# Antibody Fv variants against a DUF4258 domain-containing protein

The target was a DUF4258 domain-containing protein from the DPANN group.

Target sequence (residues unprefixed): MALKIRYSKYAREQMVLRGITEREVEEGIRKGIKQFQPPNKILSEYSYYTVVYKKIKDTCFVITIKPRW

Starting Fv (heavy chain H:, light chain L:, each numbered sequentially): VH: QVQLQESGAEVMKPGASVKISCKATGYTLTGGNMEWVKQRPGHGLEWIGEIHLENGRTYYNEKFKGKATFTADTSSNTAYMQLSSLTSEDSAVYYCARALMGNAYWGQGTTLTVSS VL: DIELTQSPATLSVTPGDSVSLSCRASQSVRNYLHWYQQKSHESPRLLIKYANQLMSGIPSRFSGSGSGTDFTLSINSVETEDFGMYFCQQFYTRIVTFGGGTKLEIK

Modelled complex:
């Protein structure tokens, strides 16, 4: 099942900085351990990174990528 | 609650190989890594690398490539580190560690002594 | 790799003294730095996460400050149970590194 994913400018910059591909972001969203951060952020902790996103209807909007630890 | 239980102390001869285990309890293997760390007196803590517990992907500190090999068995919730071609410089305490939900969990450490 | 330099290597103090331990990174790690305590024959214990967030169950006499390259762990009025090793850890990059440690010992 394909995810609809959009990226903020900041998220794209963090992906370049950390060498993280769109495929890796999708994998992180699908498989990461989820935490909800009110009002609408989801943190998905996966591998060596955390995907920070929010859901807008059927789309995951990626806000940033953080290191994990 | 998460606990990491490592295998017991080992005494080995130079040139041998050893496999250290780290069993996780209190969580199922999901979306995260197991980390491995070496500690020698006078050399502090050194990160060896990590293995993703679900998909088996590994990433090694360059210093330990060829020395350490990580594997995992999801059915037993256990990670392994094999150290090959042992020398006296491999004598250390080895930790497994897990970062999860804003915390860092550490095994009790496995003491490895390599002597002739 | 990002090098972490801790100073001093050893602090000899009397209980009741207040101390500061330094950790300096060779390049910015933003706030992706943890502080650990390690007593003899024990595993590292996470004290402070993300430079300045005190872990639950850690006494309030411990605090952390700094960002980027310069970080400080402060202990206000050292108690006898505080003696041991203190390490900083950066995880800004995928290759994790640790400082060489500061030994806090009784004078």
């Amino acid at each position: 099942m394909a995810l609809k994913i959009r990226y903020s400018k900041y998220a794209r910059e963090q992906m370049v900085l950390r060498g993280i591909t769109e495929r890796e972001v999708e994998e992180g969203i699908r498989k990461g351990i989820k935490q909800f951060q009110p009002p609408n952020k989801i943190l998905s902790e996966y591998s060596y990174y955390t995907v920070v996103y929010k859901k807008i209807k059927d789309t995951c909007f990626v806000i940033t990528i953080k290191p994990r630890w | 609650q998460v606990q990491l239980q490592e295998s017991g102390a080992e005494v080995m001869k130079p040139g041998a190989s050893v496999k250290i285990s780290c069993k996780a309890t209190g969580y199922t293997l999901t979306g995260g890594n197991m980390e491995w760390v070496k500690q020698r007196p006078g050399h502090g803590l050194e990160w060896i690398g990590e293995i993703h517990l679900e998909n088996g992907r590994t990433y090694y500190n360059e210093k330990f490539k060829g020395k350490a090999t990580f594997t995992a068995d999801t059915s037993s919730n256990t990670a392994y580190m094999q150290l090959s071609s042992l020398t006296s410089e491999d004598s250390a305490v080895y930790y497994c560690a897990r970062a999860l939900m804003g915390n860092a969990y550490w095994g009790q450490g496995t003491t490895l002594t390599v002597s002739s | 790799d990002i090098e972490l330099t801790q100073s001093p290597a050893t602090l000899s103090v009397t209980p009741g003294d207040s101390v500061s331990l330094s950790c300096r990174a060779s390049q910015s790690v933003r706030n992706y730095l943890h502080w650990y305590q390690q007593k003899s024959h024990e595993s590292p214990r996470l004290l402070i996460k993300y430079a300045n967030q005190l872990m639950s169950g850690i006494p309030s006499r411990f605090s952390g400050s700094g960002s980027g390259t310069d970080f400080t762990l402060s202990i206000n009025s050292v108690e006898t149970e505080d003696f041991g090793m203190y390490f900083c850890q950066q995880f800004y990059t995928r290759i994790v590194t640790f400082g060489g440690g500061t030994k806090l010992e009784i004078k």

All structures and binding outcomes were computational predictions, and none was measured.

## H:p.Gly31Ala

H:Gly31, in CDR-H1, formed a backbone-to-backbone hydrogen bond with target Ser47. The alanine variant scored above the starting design and became the parent sequence. The bond persisted, and alanine also packed against Ile33, suggesting that its methyl group added useful hydrophobic contact. Elsewhere, L:Phe91 gained contact with Arg68, and L:Tyr50 lost a hydrogen bond to the Trp69 backbone.

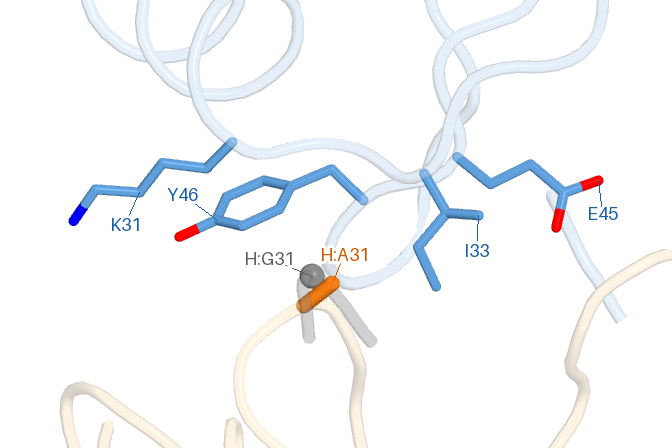
H:p.Gly31Ala beside target Lys31, Ile33, Glu45 and Tyr46, with the old side chain gray, the new one orange and target residues blue. The close-ups each come from a single predicted structure, whose polar contacts are dashed; only those that persist from model to model count as bonds in the text.

## H:p.Asn33Pro

H:Asn33, also in CDR-H1, lay against target Ser47. Proline was predicted to impair binding severely and was not kept. No reliable binding arrangement emerged. Proline restricts the backbone and lacks an amide hydrogen, so it may have distorted the loop that met Ser47.

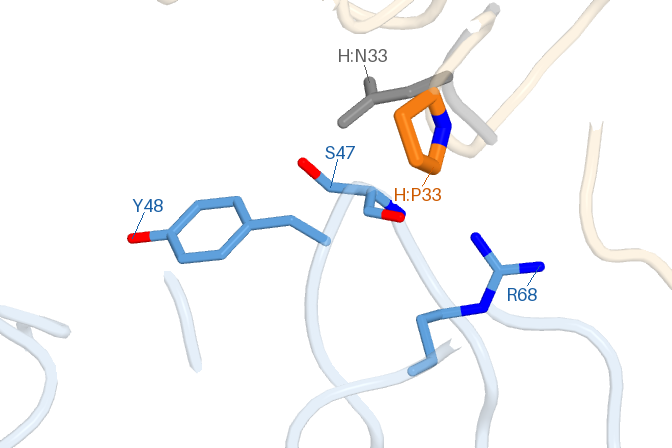
H:p.Asn33Pro, superposed on the parent pose, with target Ser47, Tyr48 and Arg68.

## H:p.Glu54Lys

H:Glu54, in CDR-H2, only grazed target Lys31 and Tyr46. With lysine here, computed binding went down sharply, and the parent sequence stood. The complex could not be modelled with confidence. The charge reversal may have replaced an attraction to Lys31 with repulsion, which can act without close contact.

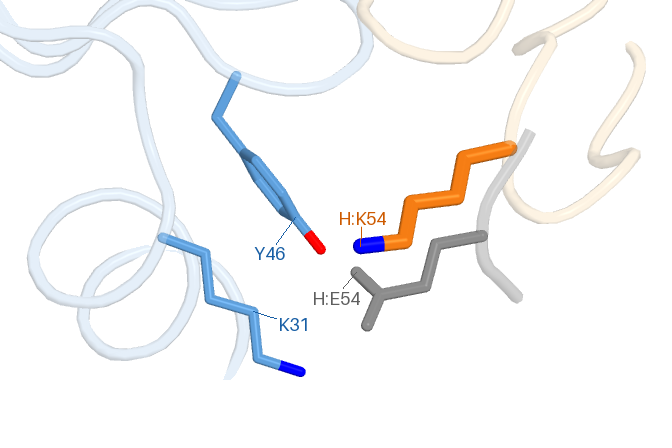
H:p.Glu54Lys near target Lys31 and Tyr46.

## L:p.His34Phe

L:His34, in CDR-L1, packed against the target's last residue, Trp69, and hydrogen-bonded to its backbone. The phenylalanine variant was a much poorer predicted binder and was dropped. The new ring kept the packing but could not form the bond, a plausible cause of the decline. L:Phe91 also lost Arg68, although H:Asn33 touched that arginine, H:Glu35 formed a salt bridge with it, and L:Tyr50 regained its bond to Trp69.

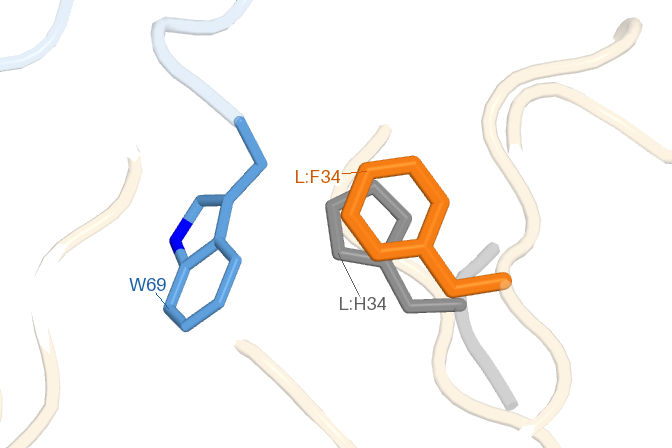
L:p.His34Phe beside target Trp69.

## H:p.Ala99Pro

H:Ala99, in CDR-H3, contacted target Trp69 and hydrogen-bonded through its backbone to Arg68. The proline variant scored below the parent sequence and was set aside. Both contacts survived, so the cost may have been indirect. L:Tyr50 replaced L:His34 in bonding to the Trp69 backbone, and L:Phe91 lost contact with Arg68.

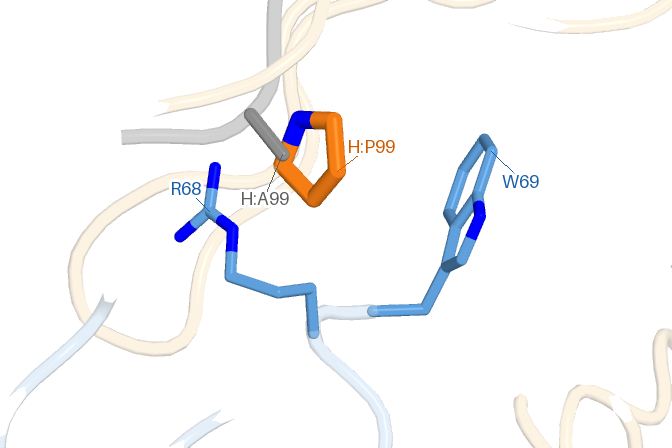
H:p.Ala99Pro with target Arg68 and Trp69.

## L:p.Val96Trp

L:Val96, in CDR-L3, touched target Trp69. The swap to tryptophan was predicted to stabilize the complex and was carried forward. The larger ring packed against both Arg68 and Trp69. Arg68 gained salt bridges with H:Glu35 and H:Glu50, and the H:Asn103 backbone bonded to Trp69.

Tryptophan probably helped seat the arginine beside these acids. This apparently outweighed the loss of H:Glu35 packing on Trp69 and of the hydrogen bonds from H:Ala99 and L:His34, so the histidine's bond was not indispensable in this setting.

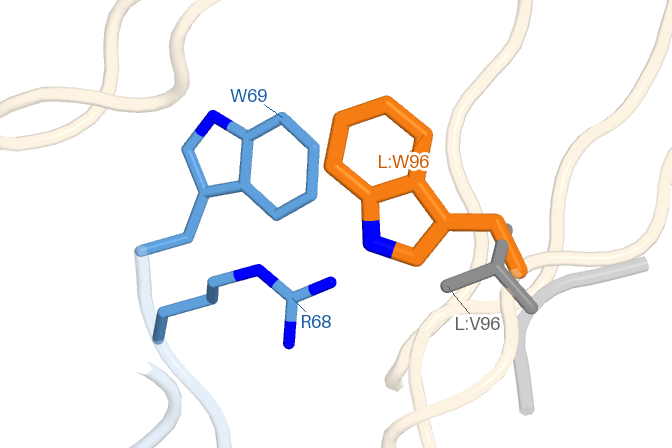
L:p.Val96Trp against target Arg68 and Trp69.

## H:p.Ala99Val

H:Ala99 now contacted only target Trp69. Valine left computed binding essentially unchanged, and alanine was retained. Contact with Trp69 persisted, while the H:Asn103 backbone bond to it disappeared. The position seemed to tolerate a little extra bulk without benefiting.

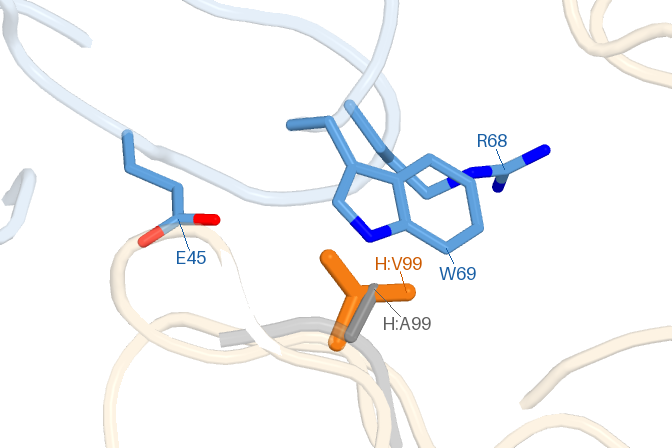
H:p.Ala99Val near target Glu45, Arg68 and Trp69.

## H:p.Met101Val

H:Met101, in CDR-H3, lay across the target strand residues Ile33 and Gln35, with its backbone bonded to Glu45. The valine variant scored far below the parent sequence and was discarded. Short and branched, valine scarcely reached these residues, which probably loosened the loop's hold. Both Arg68 salt bridges and the H:Asn103 bond were lost. H:Ala99 regained its bond to Arg68, but the like-charged H:Arg98 now lay close to that arginine.

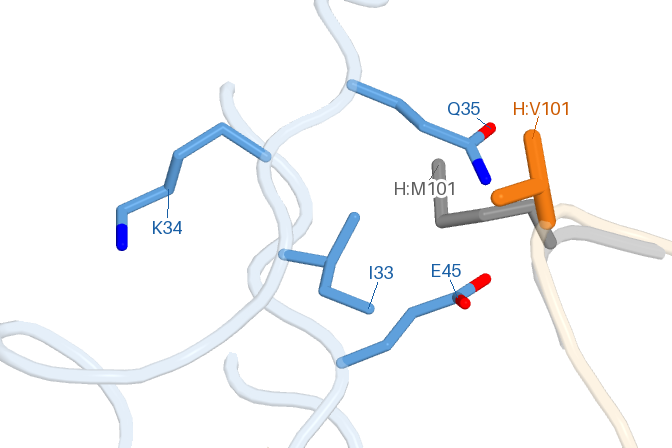
H:p.Met101Val with target Ile33, Lys34, Gln35 and Glu45.

## H:p.Gly32His

H:Gly32, in CDR-H1, made only marginal contact with target Ser47. Histidine gave a better predicted binder, which became the parent sequence. It packed against Ile33 and Glu45 and hydrogen-bonded to the latter. The imidazole ring appeared to suit this mixed surface, covering a hydrophobic side chain while offering the acid a polar partner.

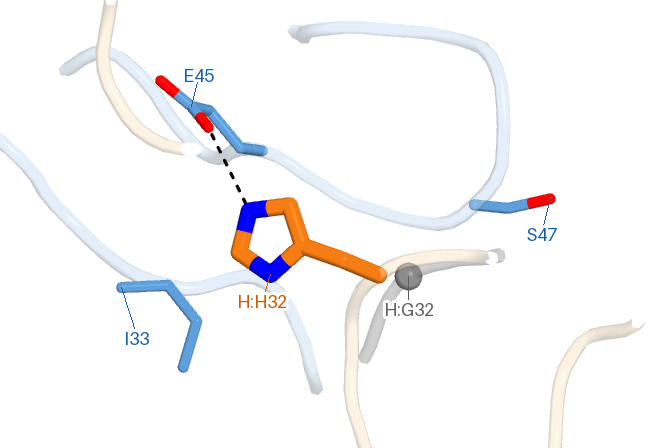
H:p.Gly32His beside target Ile33, Glu45 and Ser47.

## H:p.Met101Trp

In this parent sequence, H:Met101 rested on target Gln35 and kept its backbone bond to Glu45. Computed binding went down with tryptophan, so methionine stayed. The indole preserved the bond and spread over Ile33, Lys34, Gln35, Leu43 and Glu45, so the contacts did not explain the decline. Given the valine result, the site may have preferred a long, flexible side chain to a short or a bulky one.

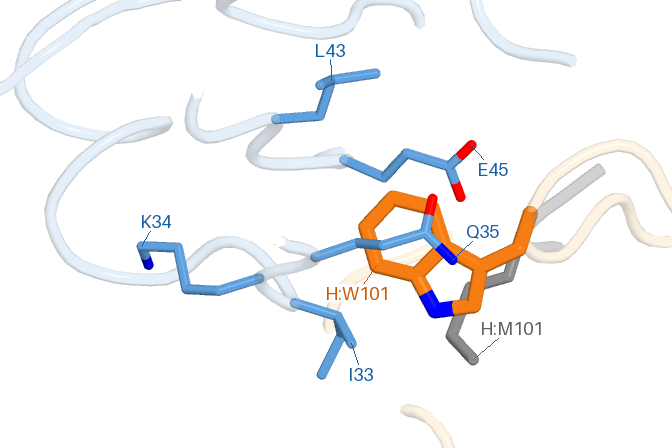
H:p.Met101Trp with target Ile33, Lys34, Gln35, Leu43 and Glu45.

## L:p.Trp96Val

L:Trp96 packed against target Arg68 and Trp69. Restoring valine was predicted to destabilize the complex greatly, and tryptophan was kept. The variant yielded no dependable model of the complex, consistent with the large ring supporting both target residues.

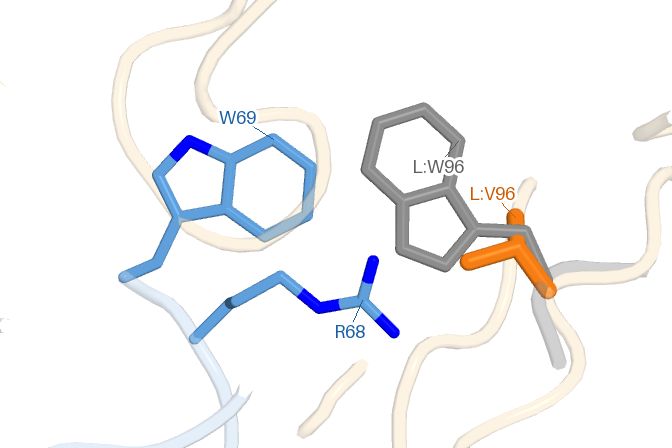
L:p.Trp96Val, superposed on the parent pose, with target Arg68 and Trp69.

## H:p.His32Phe

H:His32 contacted target Ile33 and Glu45, hydrogen-bonding to the glutamate. The phenylalanine variant was a far poorer predicted binder and was not adopted. Its placement on the target was uncertain. Phenylalanine would crowd the carboxylate without bonding to it, suggesting that histidine's polarity mattered as well as its flat ring.

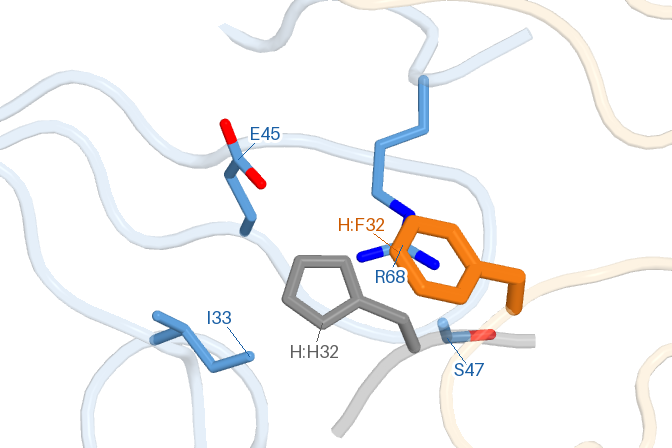
H:p.His32Phe near target Ile33, Glu45, Ser47 and Arg68.

## H:p.Ala31Gly

H:Ala31 touched target Ile33 and shared a backbone hydrogen bond with Ser47. Reverting to glycine was predicted to impair binding, so alanine remained. The bond survived but the Ile33 contact did not, again pointing to the methyl group as the source of the benefit.

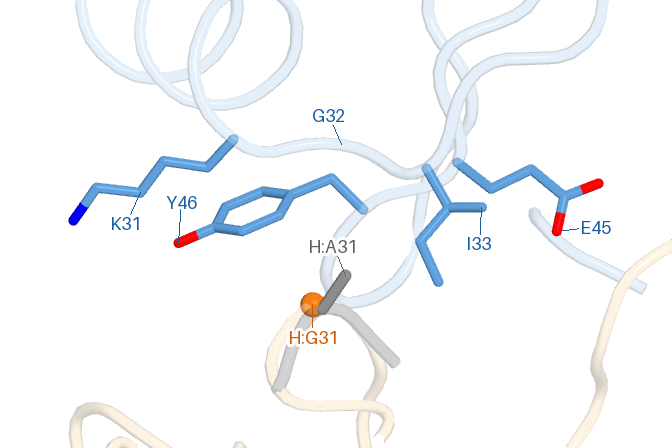
H:p.Ala31Gly with target Lys31, Gly32, Ile33, Glu45 and Tyr46.

## H:p.Asn33Pro

H:Asn33 still lay against target Ser47, now with H:His32 as its neighbor. In this background too, proline scored far below the parent sequence and was rejected. Again no trustworthy arrangement emerged, as would be expected if the loop could not accommodate proline's backbone constraint.

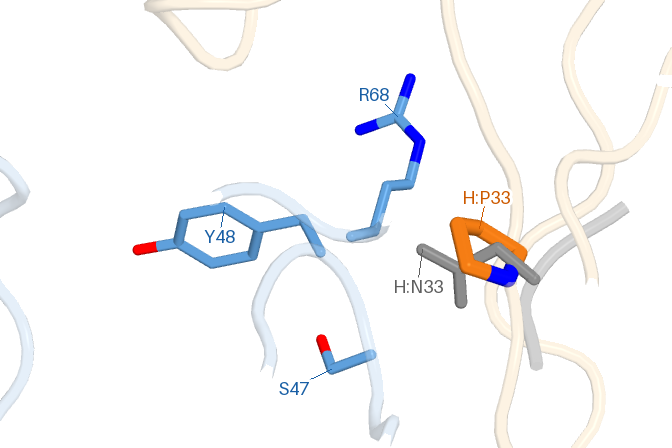
H:p.Asn33Pro beside target Ser47, Tyr48 and Arg68.

## L:p.Phe91Asp

L:Phe91, in CDR-L3, packed against target Pro67 and Trp69. Aspartate sent computed binding steeply down and was not retained. The model did not settle on a clear binding mode. Burying a negative charge against these largely nonpolar rings was probably costly.

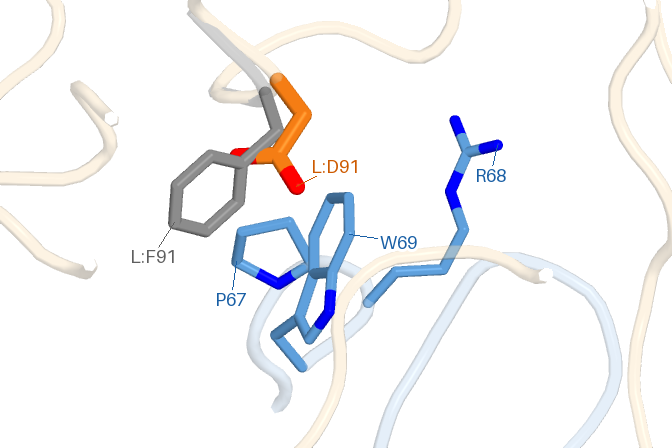
L:p.Phe91Asp, superposed on the parent pose, with target Pro67, Arg68 and Trp69.

## L:p.Phe91Gly

This swap removed the same L:Phe91 ring from target Pro67 and Trp69. It was predicted to improve binding and entered the parent sequence. Glycine hardly touched either residue, but Trp69 gained packing from L:Tyr32 and hydrogen bonds from L:His34 and the framework residue L:Tyr36, while losing its bond to L:Tyr50.

Removing the ring probably let Trp69 settle further into the light chain. Aspartate's failure therefore seemed to reflect its charge more than the loss of phenylalanine.

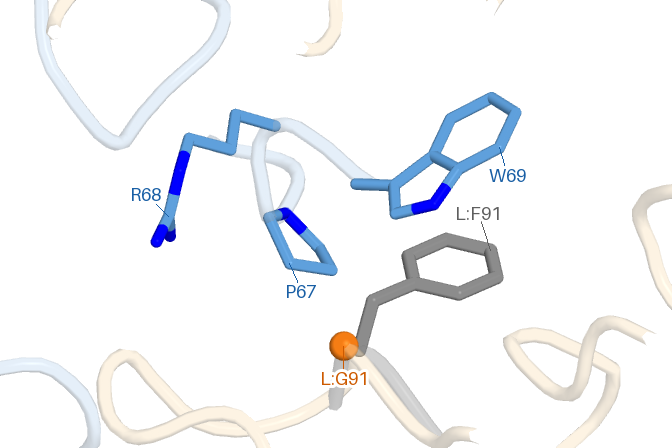
L:p.Phe91Gly with target Pro67, Arg68 and Trp69.

## H:p.Arg57Thr

H:Arg57, in CDR-H2, formed a salt bridge with Glu27 on a target helix. Threonine made a poorer predicted binder, and arginine was kept. The short, neutral side chain found no consistent partner, and H:Asn55 lost its hydrogen bond to Tyr46. The salt bridge may have helped hold this loop against the target.

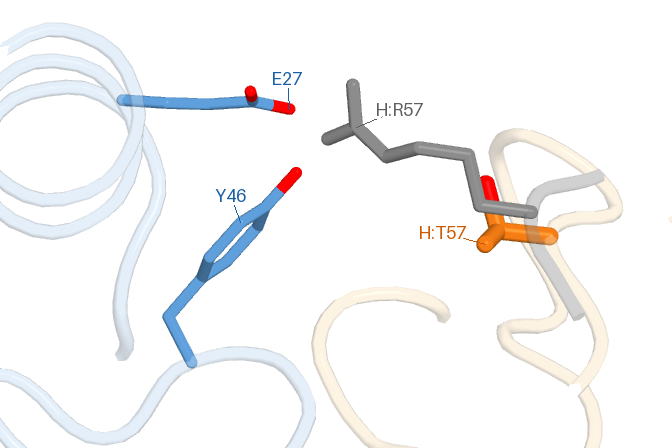
H:p.Arg57Thr near target Glu27 and Tyr46.

## Combined design: H:p.Gly31Ala + H:p.Gly32His + L:p.Phe91Gly + L:p.Val96Trp

The best design carried these four swaps. It was a far better predicted binder than the starting Fv, and its interface was modelled with confidence.

Final Fv: VH: QVQLQESGAEVMKPGASVKISCKATGYTLTAHNMEWVKQRPGHGLEWIGEIHLENGRTYYNEKFKGKATFTADTSSNTAYMQLSSLTSEDSAVYYCARALMGNAYWGQGTTLTVSS VL: DIELTQSPATLSVTPGDSVSLSCRASQSVRNYLHWYQQKSHESPRLLIKYANQLMSGIPSRFSGSGSGTDFTLSINSVETEDFGMYFCQQGYTRIWTFGGGTKLEIK

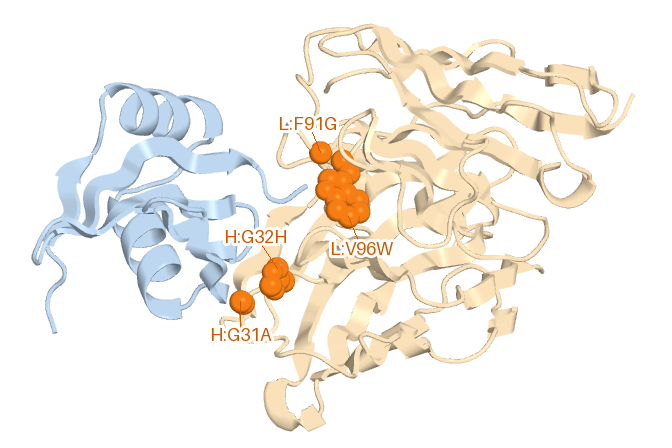
The final complex, with the target pale blue, the binder pale orange and side chains that differ from the start as orange spheres.

The predictions favored a roomy pocket for target Trp69, lined by aromatic residues and by hydrogen-bonding groups such as L:His34, L:Tyr36 and L:Gln89. Glycine at L:91 appeared to provide the room, and alanine sufficed at H:99. Arg68 was best served by tryptophan at L:96, with acids at H:35 and H:50.

On the surface formed by Ile33, Gln35 and Glu45, the models preferred a small hydrophobic residue at H:31, a hydrogen-bonding ring at H:32 and flexible methionine at H:101. Around Tyr46 and Ser47, the best design kept H:Asn33, H:His52 and H:Asn55. Charge complementarity was favored nearby, with H:Arg57 facing Glu27 and H:Glu54 near Lys31.

The predictions argued against proline at H:33 or H:99, phenylalanine in place of histidine at H:32 or L:34, aspartate at L:91, lysine at H:54, shortening H:57 or L:96, and valine or tryptophan at H:101.